The target is an Lrp/AsnC family transcriptional regulator from Gammaproteobacteria.

Target sequence: MGDVSLVNPELTGNKLTLLVSVEMERDRKDLYDAFKRVISQAAEVRHCYQITGNYDFMMVVTVPDIQAYESFVDRVLHTEANIRKFQTSVSLRTVKSSTEIPLSQ

Starting nanobody, numbered sequentially along its chain: QVQLQESGGGLVQPGGSLRLSCAASGDTSSLIFKGWYRQSPGKQRELVATIISGGITQHVYSVKGRFTISRENAKNAWYLQMNSLKPEDTGVYYCHAFGRFGHASWGQGTQVTVSS

Backbone model:
Amino acid sequence: MGDVSLVNPELTGNKLTLLVSVEMERDRKDLYDAFKRVISQAAEVRHCYQITGNYDFMMVVTVPDIQAYESFVDRVLHTEANIRKFQTSVSLRTVKSSTEIPLSQ
Amino acid sequence: QVQLQESGGGLVQPGGSLRLSCAASGDTSSLIFKGWYRQSPGKQRELVATIISGGITQHVYSVKGRFTISRENAKNAWYLQMNSLKPEDTGVYYCHAFGRFGHASWGQGTQVTVSS
Repeated sequence: MGDVSLVNPELTGNKLTLLVSVEMERDRKDLYDAFKRVISQAAEVRHCYQITGNYDFMMVVTVPDIQAYESFVDRVLHTEANIRKFQTSVSLRTVKSSTEIPLSQ
Repeated sequence: QVQLQESGGGLVQPGGSLRLSCAASGDTSSLIFKGWYRQSPGKQRELVATIISGGITQHVYSVKGRFTISRENAKNAWYLQMNSLKPEDTGVYYCHAFGRFGHASWGQGTQVTVSS
């Protein structure tokens, strides 16, 4: 059994879902594309959307605990030079989740 | 910036109890995780318990049912009630906080020793 990577071998409770809003520093297509490639390779990121408004991206991150989230943040977000700021919200409860698009009715 | 200070550590016999306290000062408005880590000699620091802004808690399995994390937001404080202590619980306990802007804060640590 490999236990070197287990900082917390088992935790009670469900995995954490985090909503992360990201504001980019420079509005350049090549820098946005580079960020998108990094996010595409991050297994923790379940969804990532480029959005309008005060932030440029919104993403859904799933991790087992805060320690795993801090590792994700250090590896993916703190190392990204074009991020001006990001903000984390924790999903406390899923009120609705659906993958189906309603058919015309 | 947030500053954290632990208290409540000490020497206790197996089966005994201790209550750790973490006092936070500075701007705590951005904190979303508050918790406790511990470190045994020669080992890495490990998460023990955390409480999330909505009141949801996580505990490492080895302490489930024995340790309880709680908070007093009005006092900027959170606590770890440790019951049924075992020698393997011995270590330095650190309070920990993580903010919505991606930064962690740590206390200096308080020693807990469980020994007959």

All the structures and outcomes here are computed predictions, and none has been tested in the laboratory.

Say we engineer F33→W into the binder's CDR1, where the phenylalanine rests against target L16, L18, I66 and V90. Is the prediction a gain, a loss or no real change in binding? A gain. The tryptophan keeps target L18, I66 and V90, reaches Y69 and E70, and hydrogen-bonds to E70. Its larger ring probably fills this hydrophobic patch better while offering an NH to the acid at the edge. This variant becomes the reference, the best design so far, on which subsequent trials are built and judged.

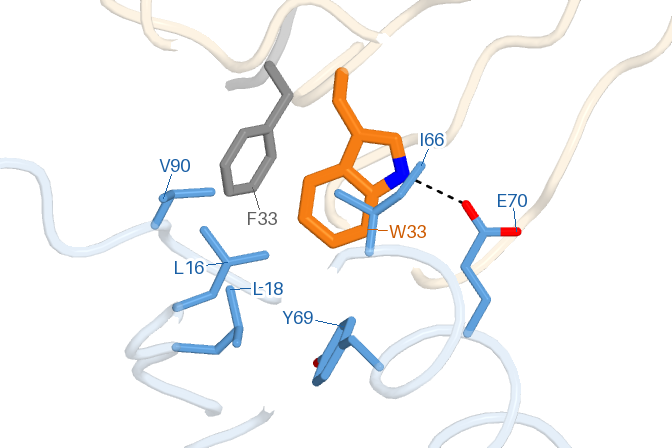
F33→W beside target L16, L18, I66, Y69, E70 and V90, with the old side chain gray, the new one orange and target residues blue. Dashes in these pictures mark polar contacts in a single prediction; a bond that most other predictions lack is treated as absent in the text.

How does pairing W33→G with R100→P alter the way the binder recognises the target? W33 makes the contacts just described, while R100, in CDR3, lies against target Q87 and pairs backbone to backbone with T88. Predicted recognition worsens sharply. G33 holds no steady contact, and P100 keeps the backbone link but loses target Q87. Emptying the hydrophobic patch is a likely cause, though the proline may share the blame.

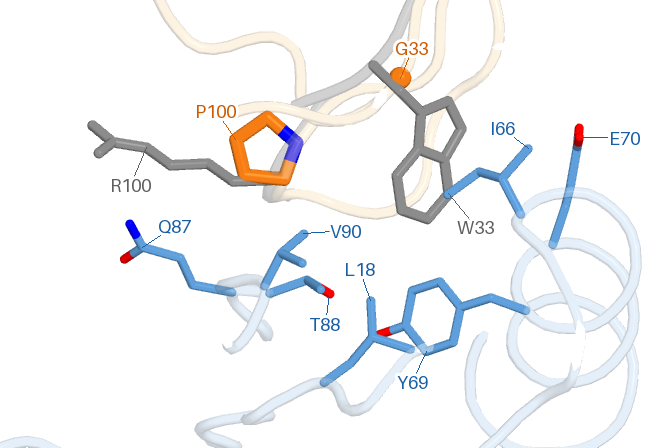
W33→G and R100→P with target L18, I66, Y69, E70, Q87, T88 and V90.

Should G102→T be considered a gain-of-binding variant? This CDR3 glycine hydrogen-bonds through its backbone to target H78. No, it is predicted to lose binding heavily, and the binder has no reliable placement on the target. Glycine fits tight spaces and adopts backbone angles that other residues resist, and either property could matter here.

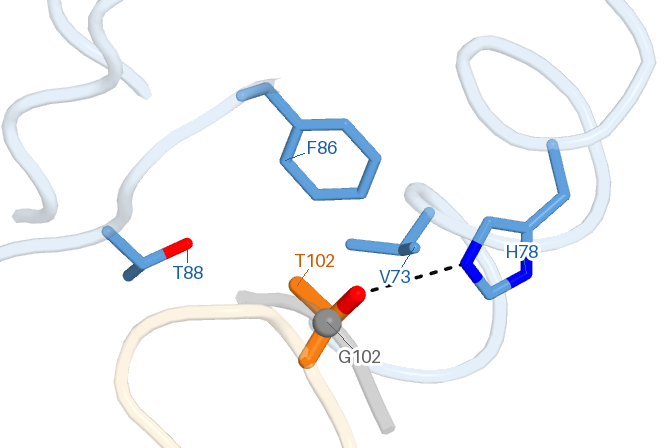
G102→T with target V73, H78, F86 and T88.

Suppose we make I32→T in CDR1, where the isoleucine sits against target T88 and V90. Does modelled binding rise, fall or hold? It falls a long way. The threonine only grazes those same residues. It is branched like isoleucine but smaller and more polar, which suggests that this spot needs a more substantial hydrophobic side chain.

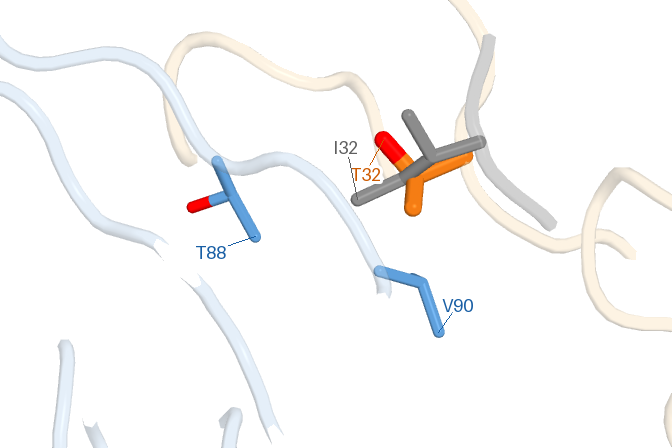
I32→T with target T88 and V90.

What do I32→H and Q58→E together do to recognition? Binder I32 leans on target T88 and V90, and Q58, in CDR2, just brushes target P64, D65 and I66. Predicted recognition becomes much worse, with no dependable arrangement of the complex. Histidine puts a polar ring on a hydrophobic contact, and glutamate brings a negative charge near target D65. Either could be responsible.

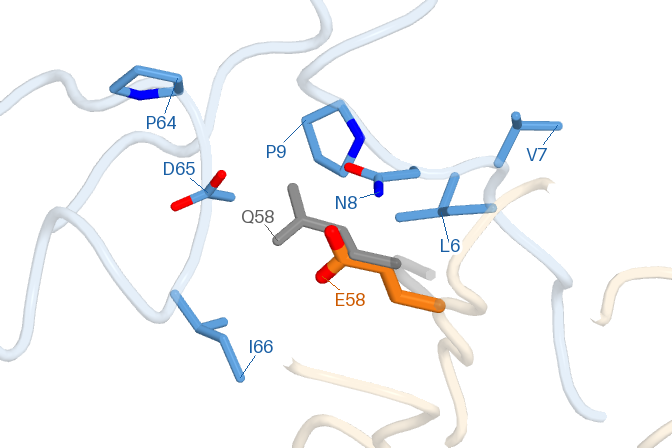
Q58→E with nearby target residues, including P64, D65 and I66.

Does combining I52→P and G55→F in CDR2 give a gain-of-binding variant? I52 nestles against target L16, I66 and V90, whereas G55 hardly reaches target S5. No, a large loss is predicted, and the binder's position becomes uncertain. Proline removes a useful hydrophobic side chain and constrains the backbone, while phenylalanine adds bulk to a flexible spot. Their effects cannot be separated here.

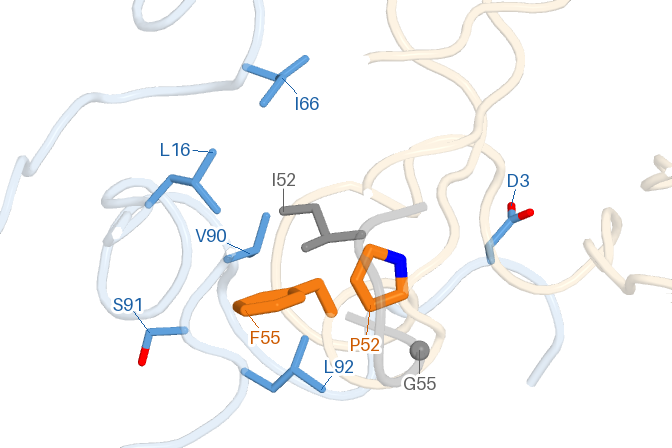
I52→P and G55→F with target residues including L16, I66, V90 and L92.

Say we introduce W33→N, replacing the binder ring that spans target L18, I66, Y69, E70 and V90. Gain, loss or no real change in predicted binding? A large loss. Asparagine touches only target I66, and the binder's framework residues Y37 and L47 lose contacts too. Although asparagine can donate hydrogen bonds, it makes none to target E70, and it is probably too short and polar to cover the patch.

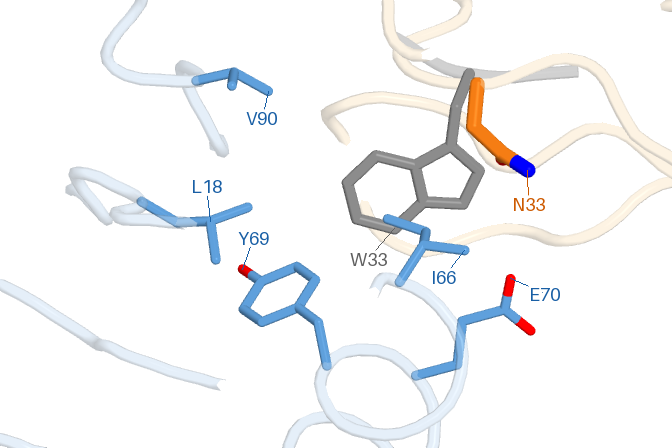
W33→N with target L18, I66, Y69, E70 and V90.

How does F98→L change recognition, given that this CDR3 phenylalanine lies across Y69, E70 and V73 of a target helix? Recognition is computed to worsen greatly, leaving no trustworthy binding arrangement. Leucine is hydrophobic too, so that property alone seems insufficient. The breadth of a flat aromatic ring may be what this surface needs.

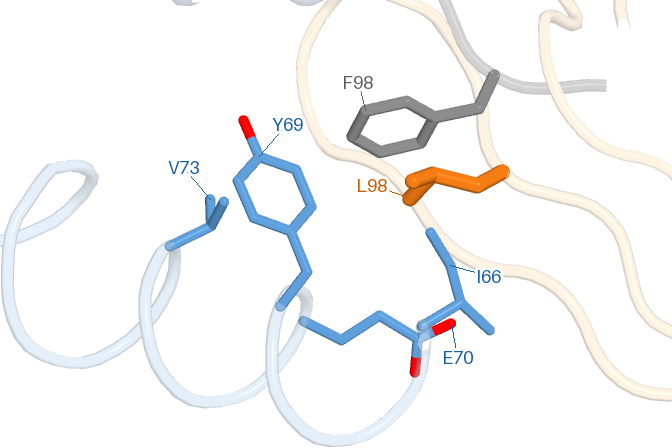
F98→L with target I66, Y69, E70 and V73.

Would G55→N with G102→F count as a gain-of-binding variant? Binder G55 skims target S5, and the backbone of G102 bonds to target H78. No, predicted binding drops steeply, and the binder finds no convincing placement. The earlier threonine result makes position 102 the stronger suspect, although N55 is not tested alone.

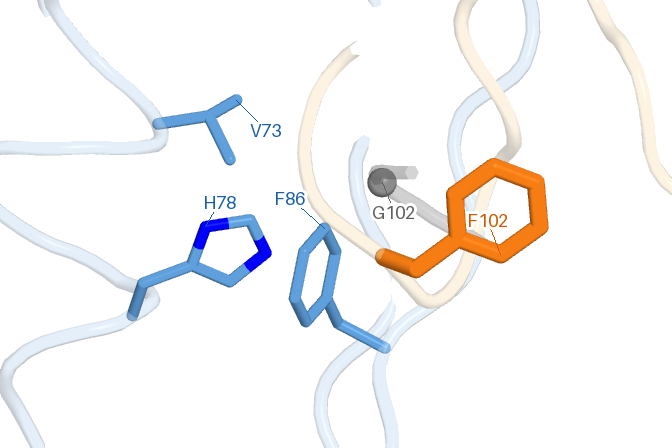
G102→F with target V73, H78 and F86.

Now we put T57→I and R100→Q into the binder. T57, in CDR2, has only a glancing contact with target V7, while R100 lies along target Q87 and pairs with the T88 backbone. Does predicted binding gain, lose or stay level? It gains, and both substitutions enter the reference. Q100 preserves the arginine's contacts and adds a hydrogen bond to target Q87. I57 remains marginal, though neighbouring binder I56 now meets target L92. Pairing glutamine with glutamine is a plausible benefit, but the credit belongs to the two substitutions jointly.

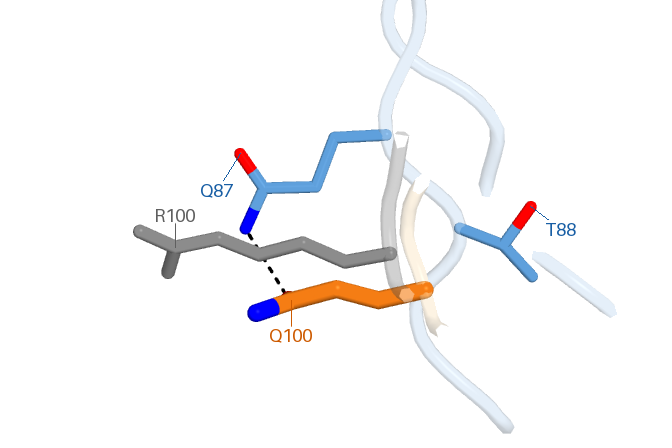
R100→Q with target Q87 and T88.

How is recognition affected by I32→L with I56→A, when binder I32 contacts target T88 and V90 and binder I56 contacts target L92? Predicted recognition improves, and the reference takes on both. L32 holds the same partners, A56 has no lasting contact, and the binder shifts on the target. Leucine keeps the hydrophobic bulk that threonine lacked, and its different shape may fit better. The contacts alone do not explain the gain or show which substitution supplies it.

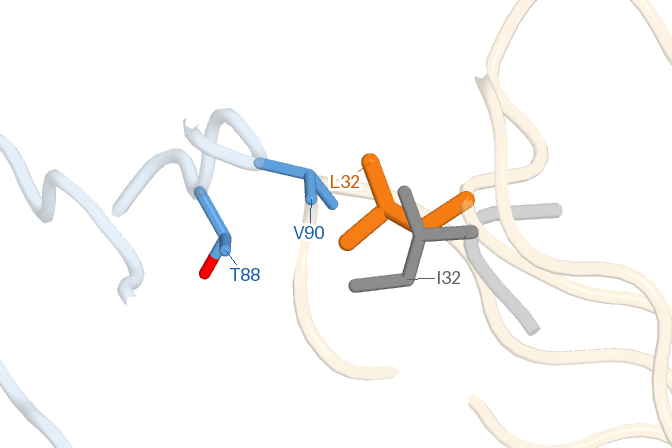
I32→L with target T88 and V90.

Should G54→L plus G102→Y be considered a gain-of-binding variant? G54, in CDR2, is in faint contact with target L92, and binder G102 has its backbone bond to target H78. No, the predicted loss is large. L54 does settle against target L92, but Y102 makes no stable contact and the binder moves. Binder H103 takes over at target H78, while Q100 loses its hydrogen bond to Q87 and its backbone pairing with T88. Replacing G102 probably disturbs CDR3, though L54 may contribute.

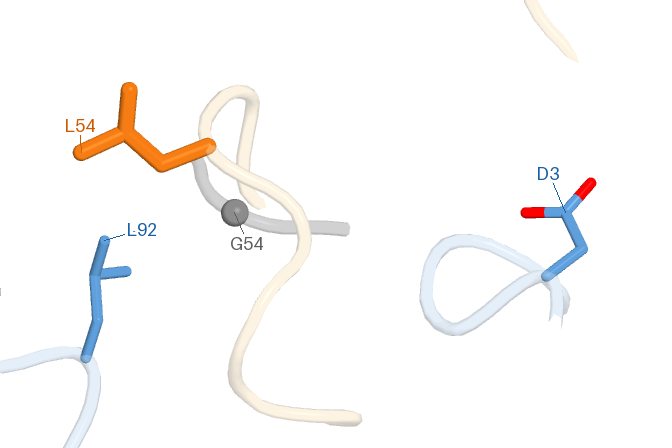
G54→L with target D3 and L92.

Say we build in S29→L and S53→I. The first serine, in CDR1, has no regular contact with the target, and the second, in CDR2, scarcely meets target L92. Gain, loss or no real change in modelled binding? No real change, so the reference stays. The binder shifts, but neither new side chain engages the target consistently. Added hydrophobicity presumably brings little without a surface to bury it against.

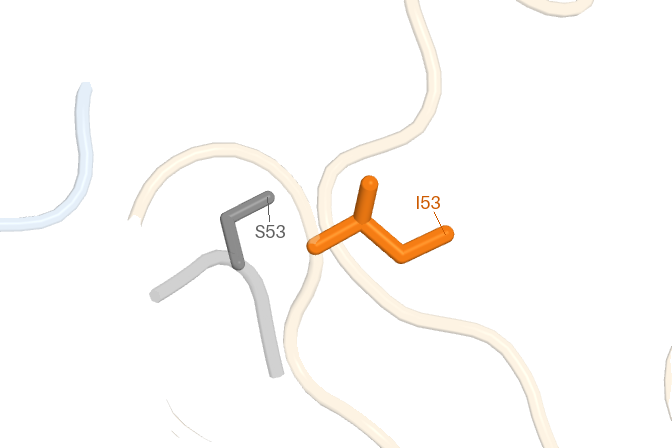
S53→I, with no target residue close enough to be drawn.

What happens to recognition with G102→E alone, at the binder's backbone link to target H78? It is predicted to worsen severely. Glutamate could in principle pair with histidine, yet it barely reaches target H78. The binder also shifts, and its framework L47 leaves target Q67. With small, aromatic and charged replacements all faring poorly, the likely requirement is the absence of a side chain.

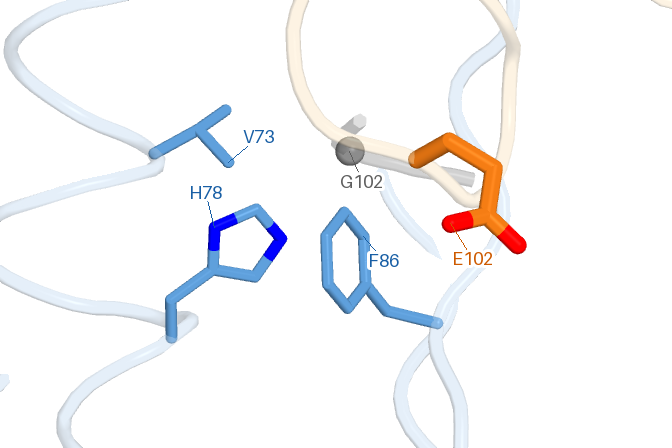
G102→E with target V73, H78 and F86.

Is K34→R with F98→Y a gain-of-binding variant? K34, in CDR1, makes no sustained target contact, while binder F98 covers target Y69, E70 and V73. No, predicted binding is about neutral, and the reference is kept. R34 also stays clear of the target, and Y98 retains target Y69 and E70 but not V73 as the binder shifts. Tyrosine's tolerance here, in contrast to leucine, fits a need for a ring of about phenylalanine's size.

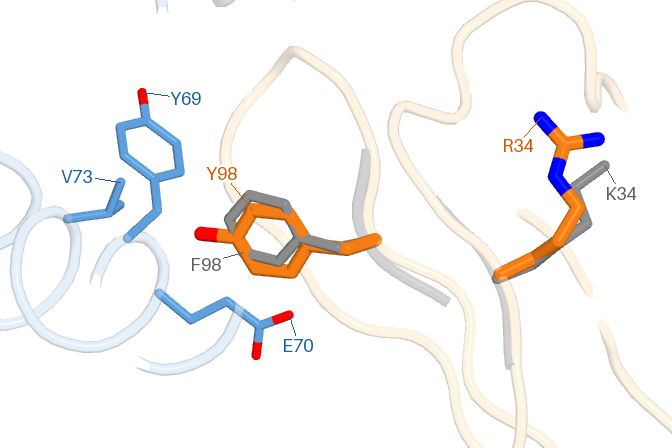
F98→Y and K34→R with target Y69, E70 and V73.

Suppose we restore two starting residues with W33→F and Q100→R. In the reference, W33 touches target L16, L18, I66, Y69, E70 and V90 and hydrogen-bonds to E70, while Q100 bonds to target Q87 and the T88 backbone. Does computed binding go up, go down or hold steady? It goes far down. F33 gives up target Y69 and E70, and R100 lacks the hydrogen bond to Q87. The binder moves, and a new bond from its Y37 to target E70 does not make up the difference. Both reversions may matter, though only position 33 has been tested separately.

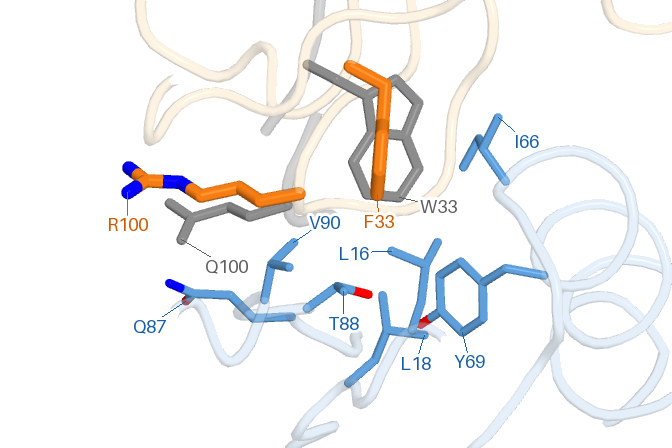
W33→F and Q100→R with target L16, L18, I66, Y69, Q87, T88 and V90.

How do I51→V and F98→W alter recognition? I51, in CDR2, has no persistent target contact, and binder F98 rests on target Y69, E70 and V73. Predicted recognition worsens. V51 remains out of contact, while W98 keeps target E70 and V73 but loses Y69, and the binder is displaced. Tryptophan may be too large to sit as phenylalanine does, although an indirect effect of V51 is possible.

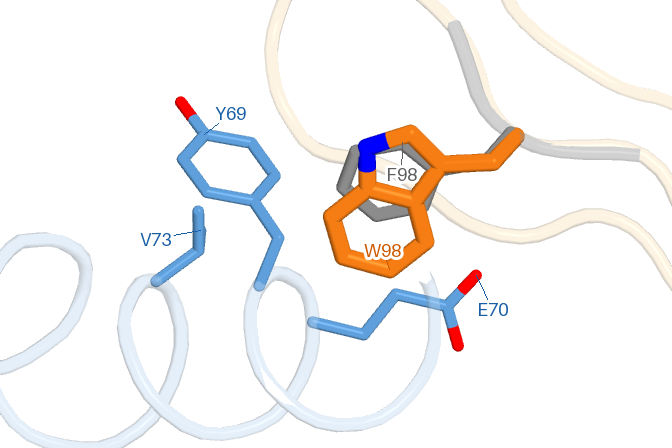
F98→W with target Y69, E70 and V73.

Should W33→F paired with H59→V be called a gain-of-binding variant? Binder W33 spans the hydrophobic patch and bonds to target E70, while H59, in CDR2, lightly touches target L6. No, it is predicted to lose binding. The binder shifts and V59 forms backbone hydrogen bonding with target T12, but F33 again misses target Y69 and E70, and binder F98 loses target V73. The new bonding apparently cannot replace what the tryptophan provides.

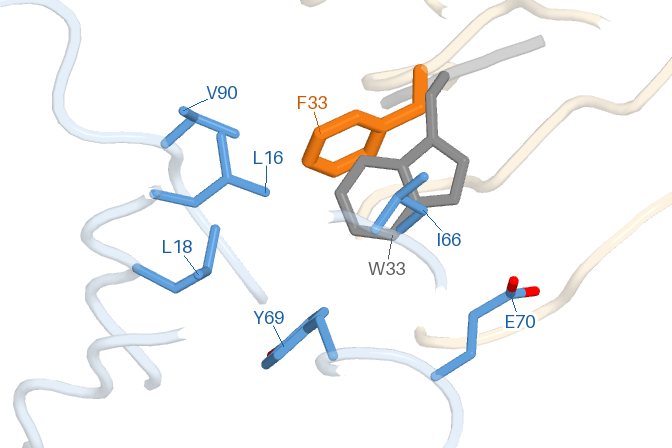
W33→F with target L16, L18, I66, Y69, E70 and V90.

Say we engineer G55→A and G102→N into the binder. G55 has no steady target partner in the reference, and G102 bonds through its backbone to target H78. Gain, loss or no real change in predicted binding? A large loss. A55 makes no steady contact either. N102 lies against target F86 and hydrogen-bonds to its backbone and to T88, but the H78 link is gone. Those new contacts do not explain the decline, which fits the apparent need for glycine at 102, though A55 may play a part.

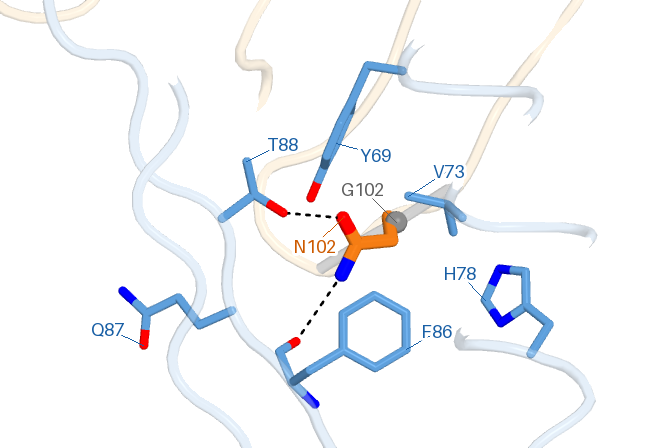
G102→N with target residues including H78, F86 and T88.

The best design overall carries I32→L, F33→W, I56→A, T57→I and R100→Q. It is predicted to bind far better than the starting nanobody, and its interface is modelled with confidence.

Final sequence: QVQLQESGGGLVQPGGSLRLSCAASGDTSSLLWKGWYRQSPGKQRELVATIISGGAIQHVYSVKGRFTISRENAKNAWYLQMNSLKPEDTGVYYCHAFGQFGHASWGQGTQVTVSS

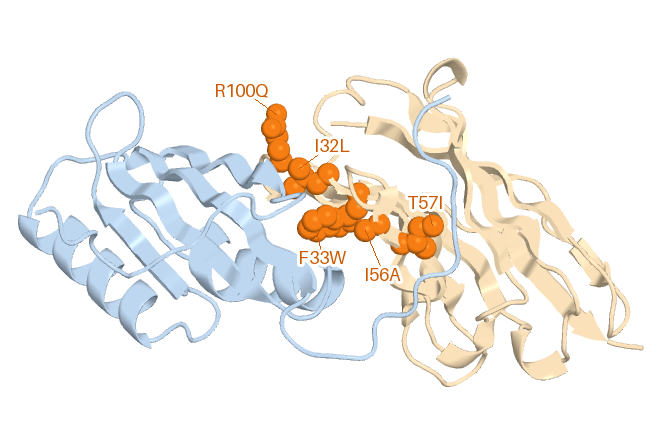
The whole final complex, with the target pale blue, the binder pale orange and the side chains that differ from the start shown as orange spheres.

The predictions favor a binder that covers the target's hydrophobic patch around L16, L18, I66 and V90. Tryptophan at binder position 33 does this best among the residues tried, also reaching target Y69 and hydrogen-bonding to E70. It is flanked by aliphatic side chains, leucine or isoleucine at 32 against target T88 and V90, and isoleucine at 52 against target L16, I66 and V90. Along the target helix bearing Y69, E70 and V73, binder position 98 favors phenylalanine, with tyrosine apparently tolerated. Binder H96 bonds to target E70, L47 meets Q67 and F101 meets Q87, though none of these binder residues was varied.

At the polar edge, the favored design has glutamine at binder position 100, bonding to target Q87 while its backbone pairs with T88, and glycine at 102, bonding to target H78. The predictions argue against any of the side chains tried at 102, small or polar residues at 32 and 33, and leucine or possibly tryptophan at 98. They also give little reason to add hydrophobic bulk away from the target, or to chase a new peripheral contact at the expense of these central ones.